Shaping a minibinder for a Paenibacillus DNA-binding protein

The binder covers a surface of helices, strands and loops near the N-terminus of a DNA-binding protein from Paenibacillus, where aromatic side chains lie beside polar and charged ones. The target sequence may represent just one domain, and the binder is a three-helix miniprotein of 63 residues. All structures and outcomes here come from a prediction model, so real binding may differ.

Target: MLVYGVNRIAKVLGCSPITVRRIISKHEDFPFNWLSDIGTFEFNTDACQEWWDTHRNVVMKKQIPTNALQQSKFAQKLGVSTRLIAIWRQRGLPAEKLTDGSVWINRRTAKQWFLEQKDERTKFYAEKI

Starting binder: QSLEERLNRFIRRAFRELLAENSAYYYRRRNGGDDDAEVDAEEERILGAAAAEFLEEQERRRQ

Backbone model:
């Protein structure tokens, strides 16, 4: 089956569009065509899926951040909801989104962010990291 | 090798350069949540312009 554009093939493969961009830029054997009449990428989903199945573990493994917890585990460790984590992220809590769509929070930078908060209840979470 | 193969190789190189030059820009725009479609459209506009120049140069060399 043919799909068009980076966002569409990312959905087919179950990865983020950023992952696809990195794959295209770094892996000369990832299949695509450029359709100059339309100005977009054309992807064969079967060929791309075969490539992905062969290379998925290498791509995903290299991007796991050190000294970090996935957002769900970070919330669990602090005893809070993921909605509160999302609120904190909107207020500047540092987080990194990996190419698989997972969100990871570095424990050291999060602790520093909590210590800088004026609200004493929020600042207290720095002790629980 | 075919023109399609040369075009695809050119596009891969141009895309690599685009990502390398704009990595901070991509990270900033991602934080908005709705930027994926806008980022795709801007990338395709830039790549399309570069591809048009590449194809014109290929035609000129054949003449």
């Amino acid at each position: 089956m043919l799909v068009y554009g980076v966002n569409r093939i990312a959905k087919v493969l179950g990865c983020s569009p950023i992952t696809v961009r990195r794959i295209i830029s770094k892996h000369e054997d990832f299949p695509f065509n450029w359709l100059s009449d339309i100005g977009t990428f054309e992807f064969n989903t079967d060929a791309c899926q075969e490539w992905w199945d062969t290379h998925r573990n290498v791509v995903m493994k290299k991007q796991i951040p050190t000294n970090a917890l996935q957002q769900s585990k970070f919330a669990q460790k602090l005893g809070v909801s993921t909605r509160l984590i999302a609120i904190w992220r909107q207020r500047g809590l540092p987080a990194e989104k990996l190419t698989d769509g997972s969100v990871w929070i570095n424990r050291r930078t999060a602790k520093q962010w909590f210590l800088e908060q004026k609200d004493e209840r929020t600042k207290f979470y720095a002790e629980k990291i | 090798q075919s023109l399609e193969e040369r075009l695809n190789r050119f596009i891969r190189r141009a895309f690599r350069e685009l990502l390398a030059e704009n990595s901070a820009y991509y990270y900033r725009r991602r934080n908005g949540g709705d930027d994926d479609a806008e980022v795709d459209a801007e990338e395709e506009r830039i790549l399309g312009a570069a591809a048009a120049e590449f194809l014109e140069e290929q035609e000129r060399r054949r003449q």

Each step mutates the reference, meaning the best design so far, and is compared with it.

1. What do Asn8→Val, Arg12→Lys and Ala51→Tyr do to the starting binder? Asn8 hydrogen-bonds to the target's Asn33 and Trp34 backbone, Arg12 to its Glu28 and Phe30 backbone, and Ala51 grazes its Trp34. Predicted affinity decreases sharply, and the mutations are dropped. No reliable pose emerges, so the cause is uncertain, though valine cannot reproduce asparagine's side-chain hydrogen bonds.

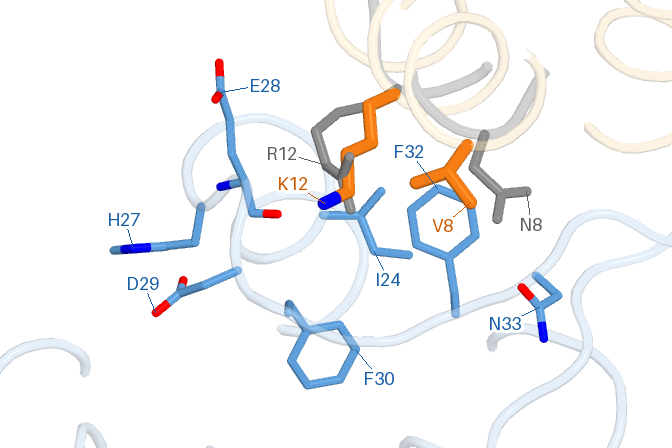
Arg12→Lys and Asn8→Val, overlaid on the earlier pose near target Glu28, Phe30, Phe32 and Asn33, with old side chains gray, new ones orange and target residues blue. Dashes in these pictures mark polar contacts in a single prediction; some don't hold up in repeat predictions, and the text doesn't count them.

2. How does the binder respond to Leu7→Val, Arg30→Glu and Leu47→Asp? Both leucines rest on the target's Trp34, Leu47 also meets its Phe41, and Arg30 lies against its Ile18. The modelled interface deteriorates badly, leaving the reference unchanged. The binder cannot be placed with confidence. Burying a carboxylate against aromatic rings is a plausible cost, but the three mutations cannot be separated.

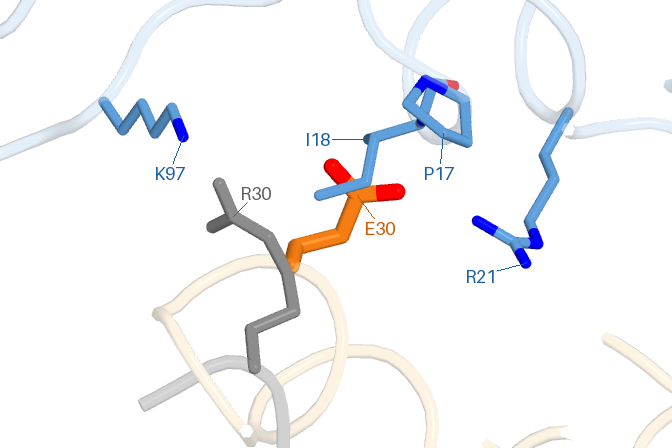
Arg30→Glu, overlaid on the earlier pose near target Pro17, Ile18 and Arg21.

3. What follows from Glu4→Gln and Ile11→Val? In helix 1, Glu4 has no lasting contact, while Ile11 sits against the target's Phe32, Trp34 and Phe41. Predicted affinity increases, and this becomes the reference. Gln4 hydrogen-bonds to the Trp34 backbone, Val11 keeps Trp34 and Phe41, and the binder's Ala51 settles against Trp34. The new bond, a closer fit around the smaller valine, or both may be responsible.

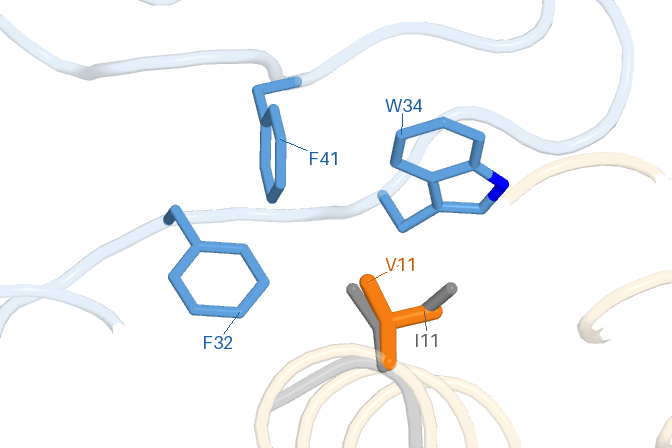
Ile11→Val beside target Phe32, Trp34 and Phe41.

4. Does Arg29→Ala make a difference? This binder loop residue has no steady contact with the target. Predicted affinity is essentially unchanged, so Arg29 stays. Alanine makes no contact either, suggesting that this side chain contributes little to the interface.

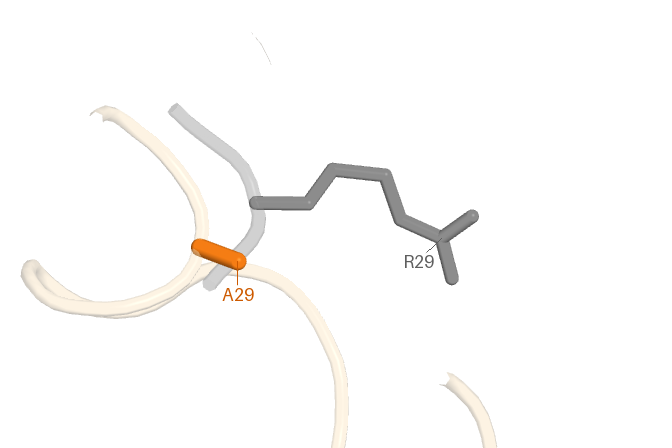
Arg29→Ala, with the old binder overlaid on the new pose and no target residue close enough to draw.

5. What happens with Phe15→Leu? The helix 1 phenylalanine contacts the target's Arg21, Ile24 and Phe41. The modelled interface improves, and the leucine is carried forward. Leu15 retains Arg21 and Ile24 but no longer reaches Phe41, while the binder's Tyr26 gains contact with target Ile18. A smaller, more flexible hydrophobic side chain probably lets the surrounding surfaces fit better.

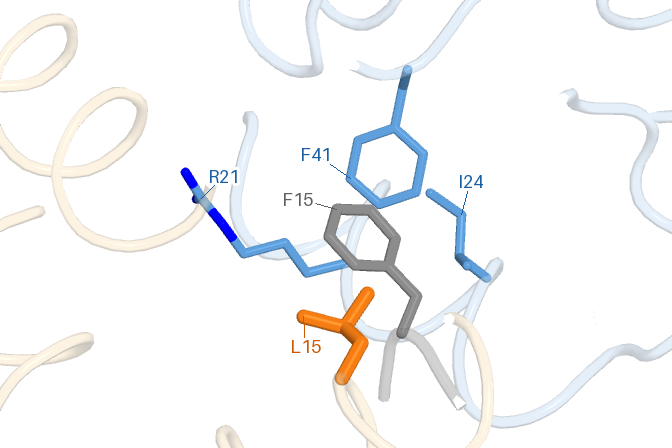
Phe15→Leu among target Arg21, Ile24 and Phe41.

6. Where do Arg12→Ala, Leu15→Arg and Leu47→Tyr lead? Arg12 now hydrogen-bonds to the backbone of target Ile24 and Glu28, Leu15 lies on target Arg21 and Ile24, and Leu47 on target Trp34 and Phe41. Predicted affinity decreases steeply, and none is kept. With no dependable pose, the reasons are conjecture: alanine removes hydrogen-bond donors, Arg15 would bring positive charge near the target's Arg21, and tyrosine may crowd the rings.

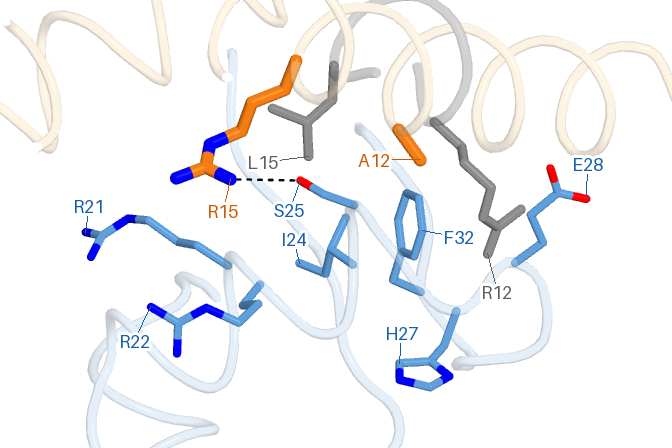
Arg12→Ala and Leu15→Arg near target Arg21, Ile24, Glu28 and Phe32.

7. And what of Gln4→Tyr, Asp36→His and Val39→Tyr? Gln4 bonds to the target's Trp34 backbone, Asp36 uses its own backbone to bond to target Asn7, and Val39 brushes target Arg21. The modelled interface deteriorates greatly, so the reference stands. The binder shifts, neither tyrosine finds a steady partner, and His36 only skims Asn7. Losing hydrogen bonds at two separate sites may explain the result.

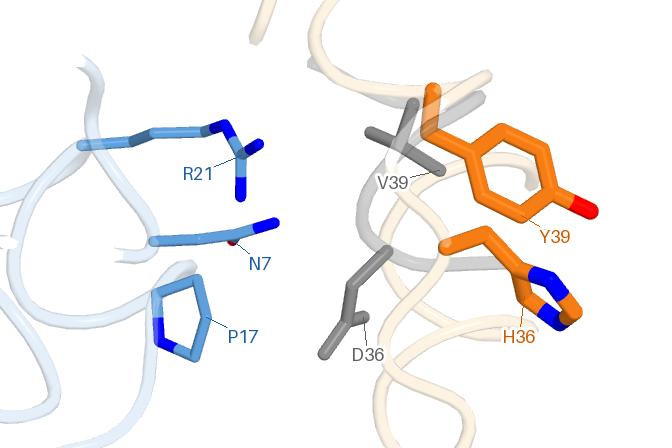
Asp36→His and Val39→Tyr near target Asn7, Pro17 and Arg21.

8. What comes of Ala24→Glu, Asn31→Pro and Asp40→Glu? Only Asp40, in helix 3, engages the target, hydrogen-bonding to Asn7 and forming a salt bridge with Arg21. Predicted affinity increases, and all three enter the reference. Glu40 gives up the salt bridge but keeps Asn7, adding contact with target Gly5 and a bond to the target's Val6 backbone. The binder's Tyr27 also bonds to target Arg22. Glutamate's longer reach is a likely contributor, although Glu24 and Pro31, still without contacts, could act indirectly.

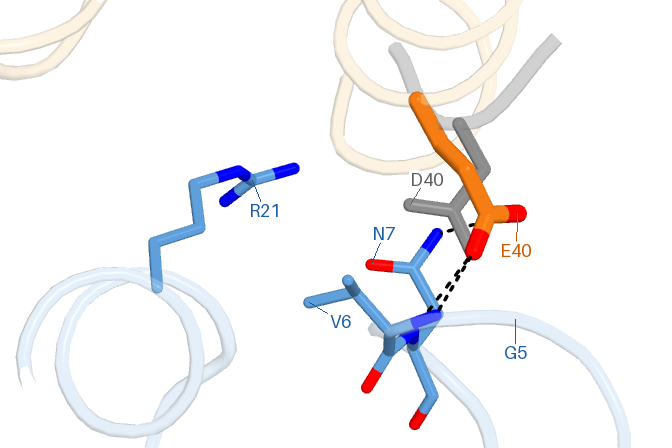
Asp40→Glu beside target Gly5, Val6, Asn7 and Arg21.

9. What is the effect of Ser23→Pro? The serine sits in binder helix 2 and forms no persistent target contact. The modelled interface holds about level, and serine is retained. Proline also stays clear of the target, and its rigid backbone appears to be tolerated here.

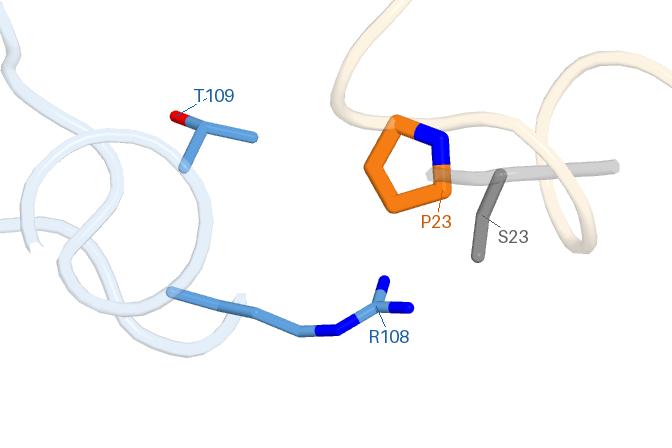
Ser23→Pro, with target Arg108 and Thr109 nearby.

10. How does Gly48→Lys fare? This helix 3 glycine makes only glancing contact with the target's Trp34. Predicted affinity hardly moves, and the lysine is not adopted. Lys48 reaches target Gly39, while the binder's Glu44 loses contact with Trp34, so gain and loss may cancel.

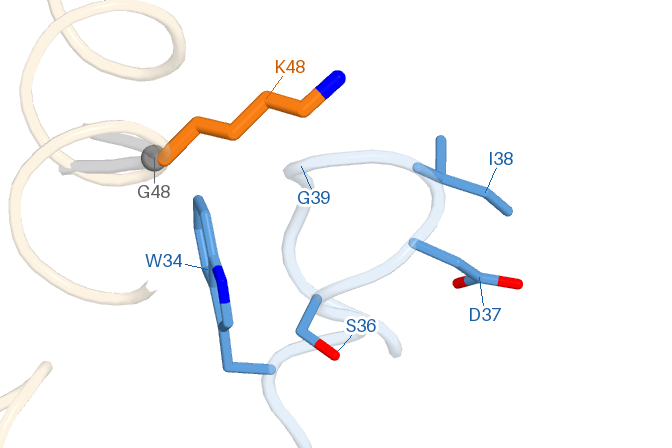
Gly48→Lys near target Trp34 and Gly39.

11. What changes with Arg16→Thr, Arg28→His and Glu40→Tyr? Arg16 bonds to the target's Ser25 backbone, Arg28 has no steady partner, and Glu40 bonds to target Val6 and Asn7. The modelled interface deteriorates, and the set is discarded. Thr16 still bonds to Ser25, and His28 stays unengaged. Tyr40 touches target Gly5 and bonds to target Thr40, but the Val6 and Asn7 bonds vanish, including the one from binder Asp36. That lost network is a plausible cause.

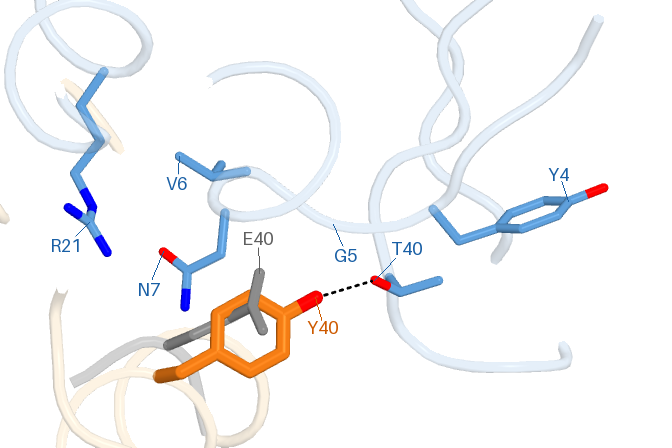
Glu40→Tyr near target Gly5, Val6, Asn7 and Thr40.

12. Does Leu19→Met alter the picture? The helix 1 leucine leans on the target's Arg21. Predicted affinity stays much the same, and Leu19 remains. Methionine touches both Arg21 and target Arg22, but the extra contact brings no clear benefit. Either hydrophobic side chain seems adequate here.

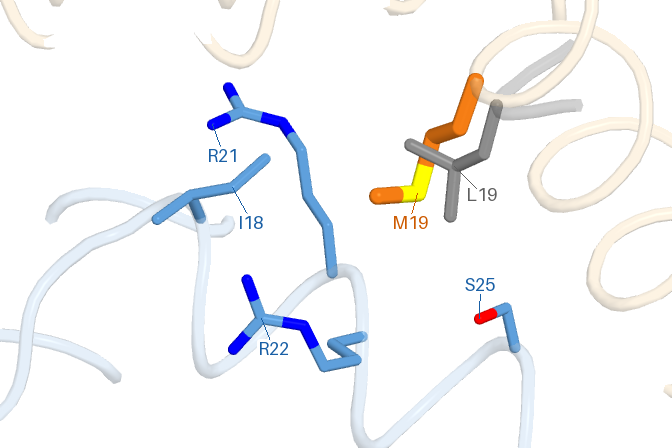
Leu19→Met beside target Arg21 and Arg22.

13. What results from Arg12→Glu, Glu43→Asp and Leu47→Ala? Arg12 bonds to the target backbone at Ile24 and Glu28, Glu43 pairs with target Arg21, and Leu47 covers target Trp34 and Phe41. There is a large decrease in predicted affinity, and the reference is kept. Asp43 preserves the salt bridge and Ala47 still touches both rings, but Glu12 loses the backbone bonds and sits near the like-charged Glu28. The pose shifts, and the binder's Leu7, Leu15 and Tyr26 each lose a contact. Repulsion and thinner hydrophobic packing may both contribute.

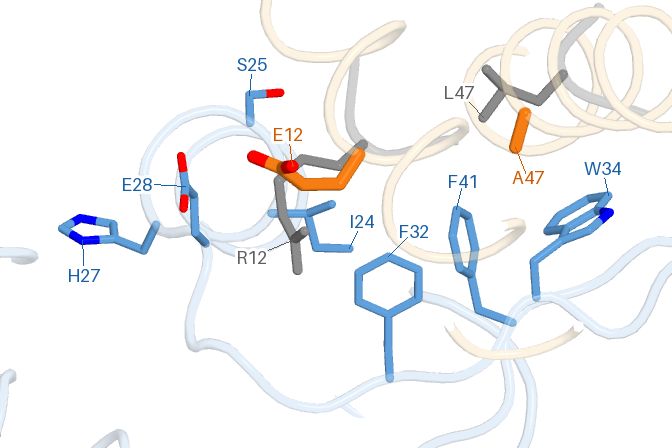
Arg12→Glu and Leu47→Ala near target Glu28, Phe32, Trp34 and Phe41.

14. How do Val11→Ile, Leu19→Asn and Glu40→Asp play out? On the target, Val11 contacts Trp34 and Phe41, Leu19 contacts Arg21, and Glu40 spans Gly5 to Asn7. The modelled interface deteriorates markedly, and none carries forward. Ile11 adds target Phe32. Asp40 regains the Arg21 salt bridge but loses the bonds to the target backbone. Asn19 scarcely reaches the target, and the binder's Tyr26 and Tyr27 lose contacts. The salt bridge apparently cannot offset these combined losses.

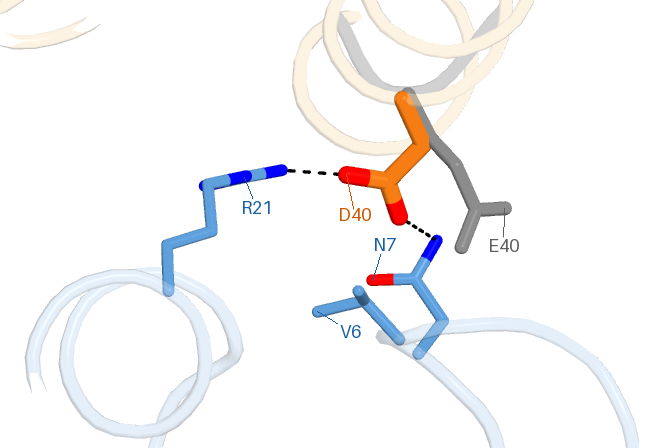
Glu40→Asp near target Val6, Asn7 and Arg21, with the old binder overlaid on the new pose.

15. What do Ala20→Glu, Asp34→Glu and Glu43→Thr bring? Ala20 and Asp34 lack steady contacts, whereas Glu43 forms a salt bridge with the target's Arg21. Predicted affinity increases, giving a new reference. Neither new glutamate engages the target, and Thr43 only brushes Arg21. The binder's Tyr26 loses target Ile18, and its Tyr27 loses the bond to target Arg22. The contacts do not explain the gain, but the salt bridge seems dispensable.

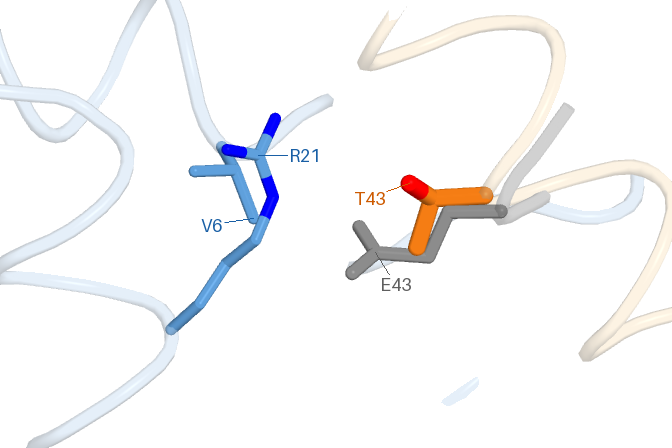
Glu43→Thr near target Val6 and Arg21.

16. What does Leu47→Ile do? The helix 3 leucine lies across the target's Trp34 and Phe41. The modelled interface is about as good as before, and leucine stays. Ile47 keeps only Trp34, while the binder's Tyr27 picks up target Arg22. Similar size and hydrophobicity probably make the exchange tolerable.

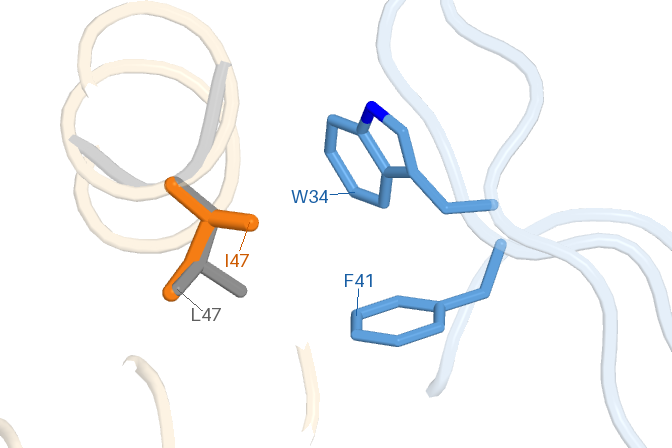
Leu47→Ile beside target Trp34 and Phe41.

17. What is the outcome of Tyr26→Leu? This helix 2 tyrosine rests against the target's Arg21. Predicted affinity decreases, so the tyrosine is retained. Leu26 finds no steady contact, and binder Asp36 loses its bond to target Asn7, outweighing, it seems, small gains at binder Arg12 and Leu19. The aromatic ring probably supplies reach and a flat face for arginine that leucine lacks.

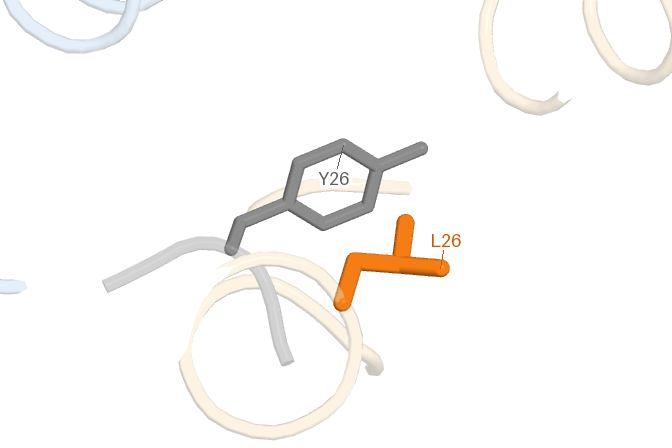
Tyr26→Leu, with the old binder overlaid on the new pose and no target residue close enough to draw.

The best design overall is the reference from step 15, which combines the mutations of steps 3, 5, 8 and 15. Its interface is modelled with confidence, and its predicted affinity is far above that of the starting binder.

Final binder: QSLQERLNRFVRRALRELLEENSEYYYRRRPGGEDDAEVEAETERILGAAAAEFLEEQERRRQ

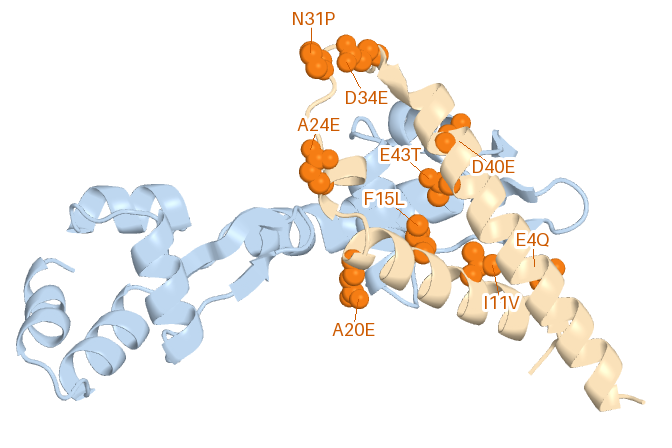
The final complex, with the target pale blue, the binder pale orange and side chains that differ from the start as orange spheres.

What does this target want from a binder? The predictions favor medium-sized aliphatic side chains at the center: binder Leu7, Val11 and Leu47 over the target's Trp34 and Phe41, and Leu15 and Leu19 along the helix bearing its Arg21. Single mutations support leucine over phenylalanine at binder position 15 and tyrosine over leucine at 26, while methionine at 19 and isoleucine at 47 are tolerated.

Around that center, the predictions favor hydrogen bonds to the target's backbone: from binder Gln4 and Asn8 to Trp34, Arg12 to Ile24 and Glu28, Arg16 to Ser25, and Glu40 to Val6 and Asn7. Binder Glu44 adds a bond to target Thr40. Salt bridges to the target's Arg21 appear optional.

The changes to be wary of are replacing binder Arg12, especially with an acid, putting charge at 15 or 47, making 19 polar, and exchanging Glu40 for aspartate or tyrosine. Each appears only alongside other mutations, so these cautions are less certain than the lessons from single changes.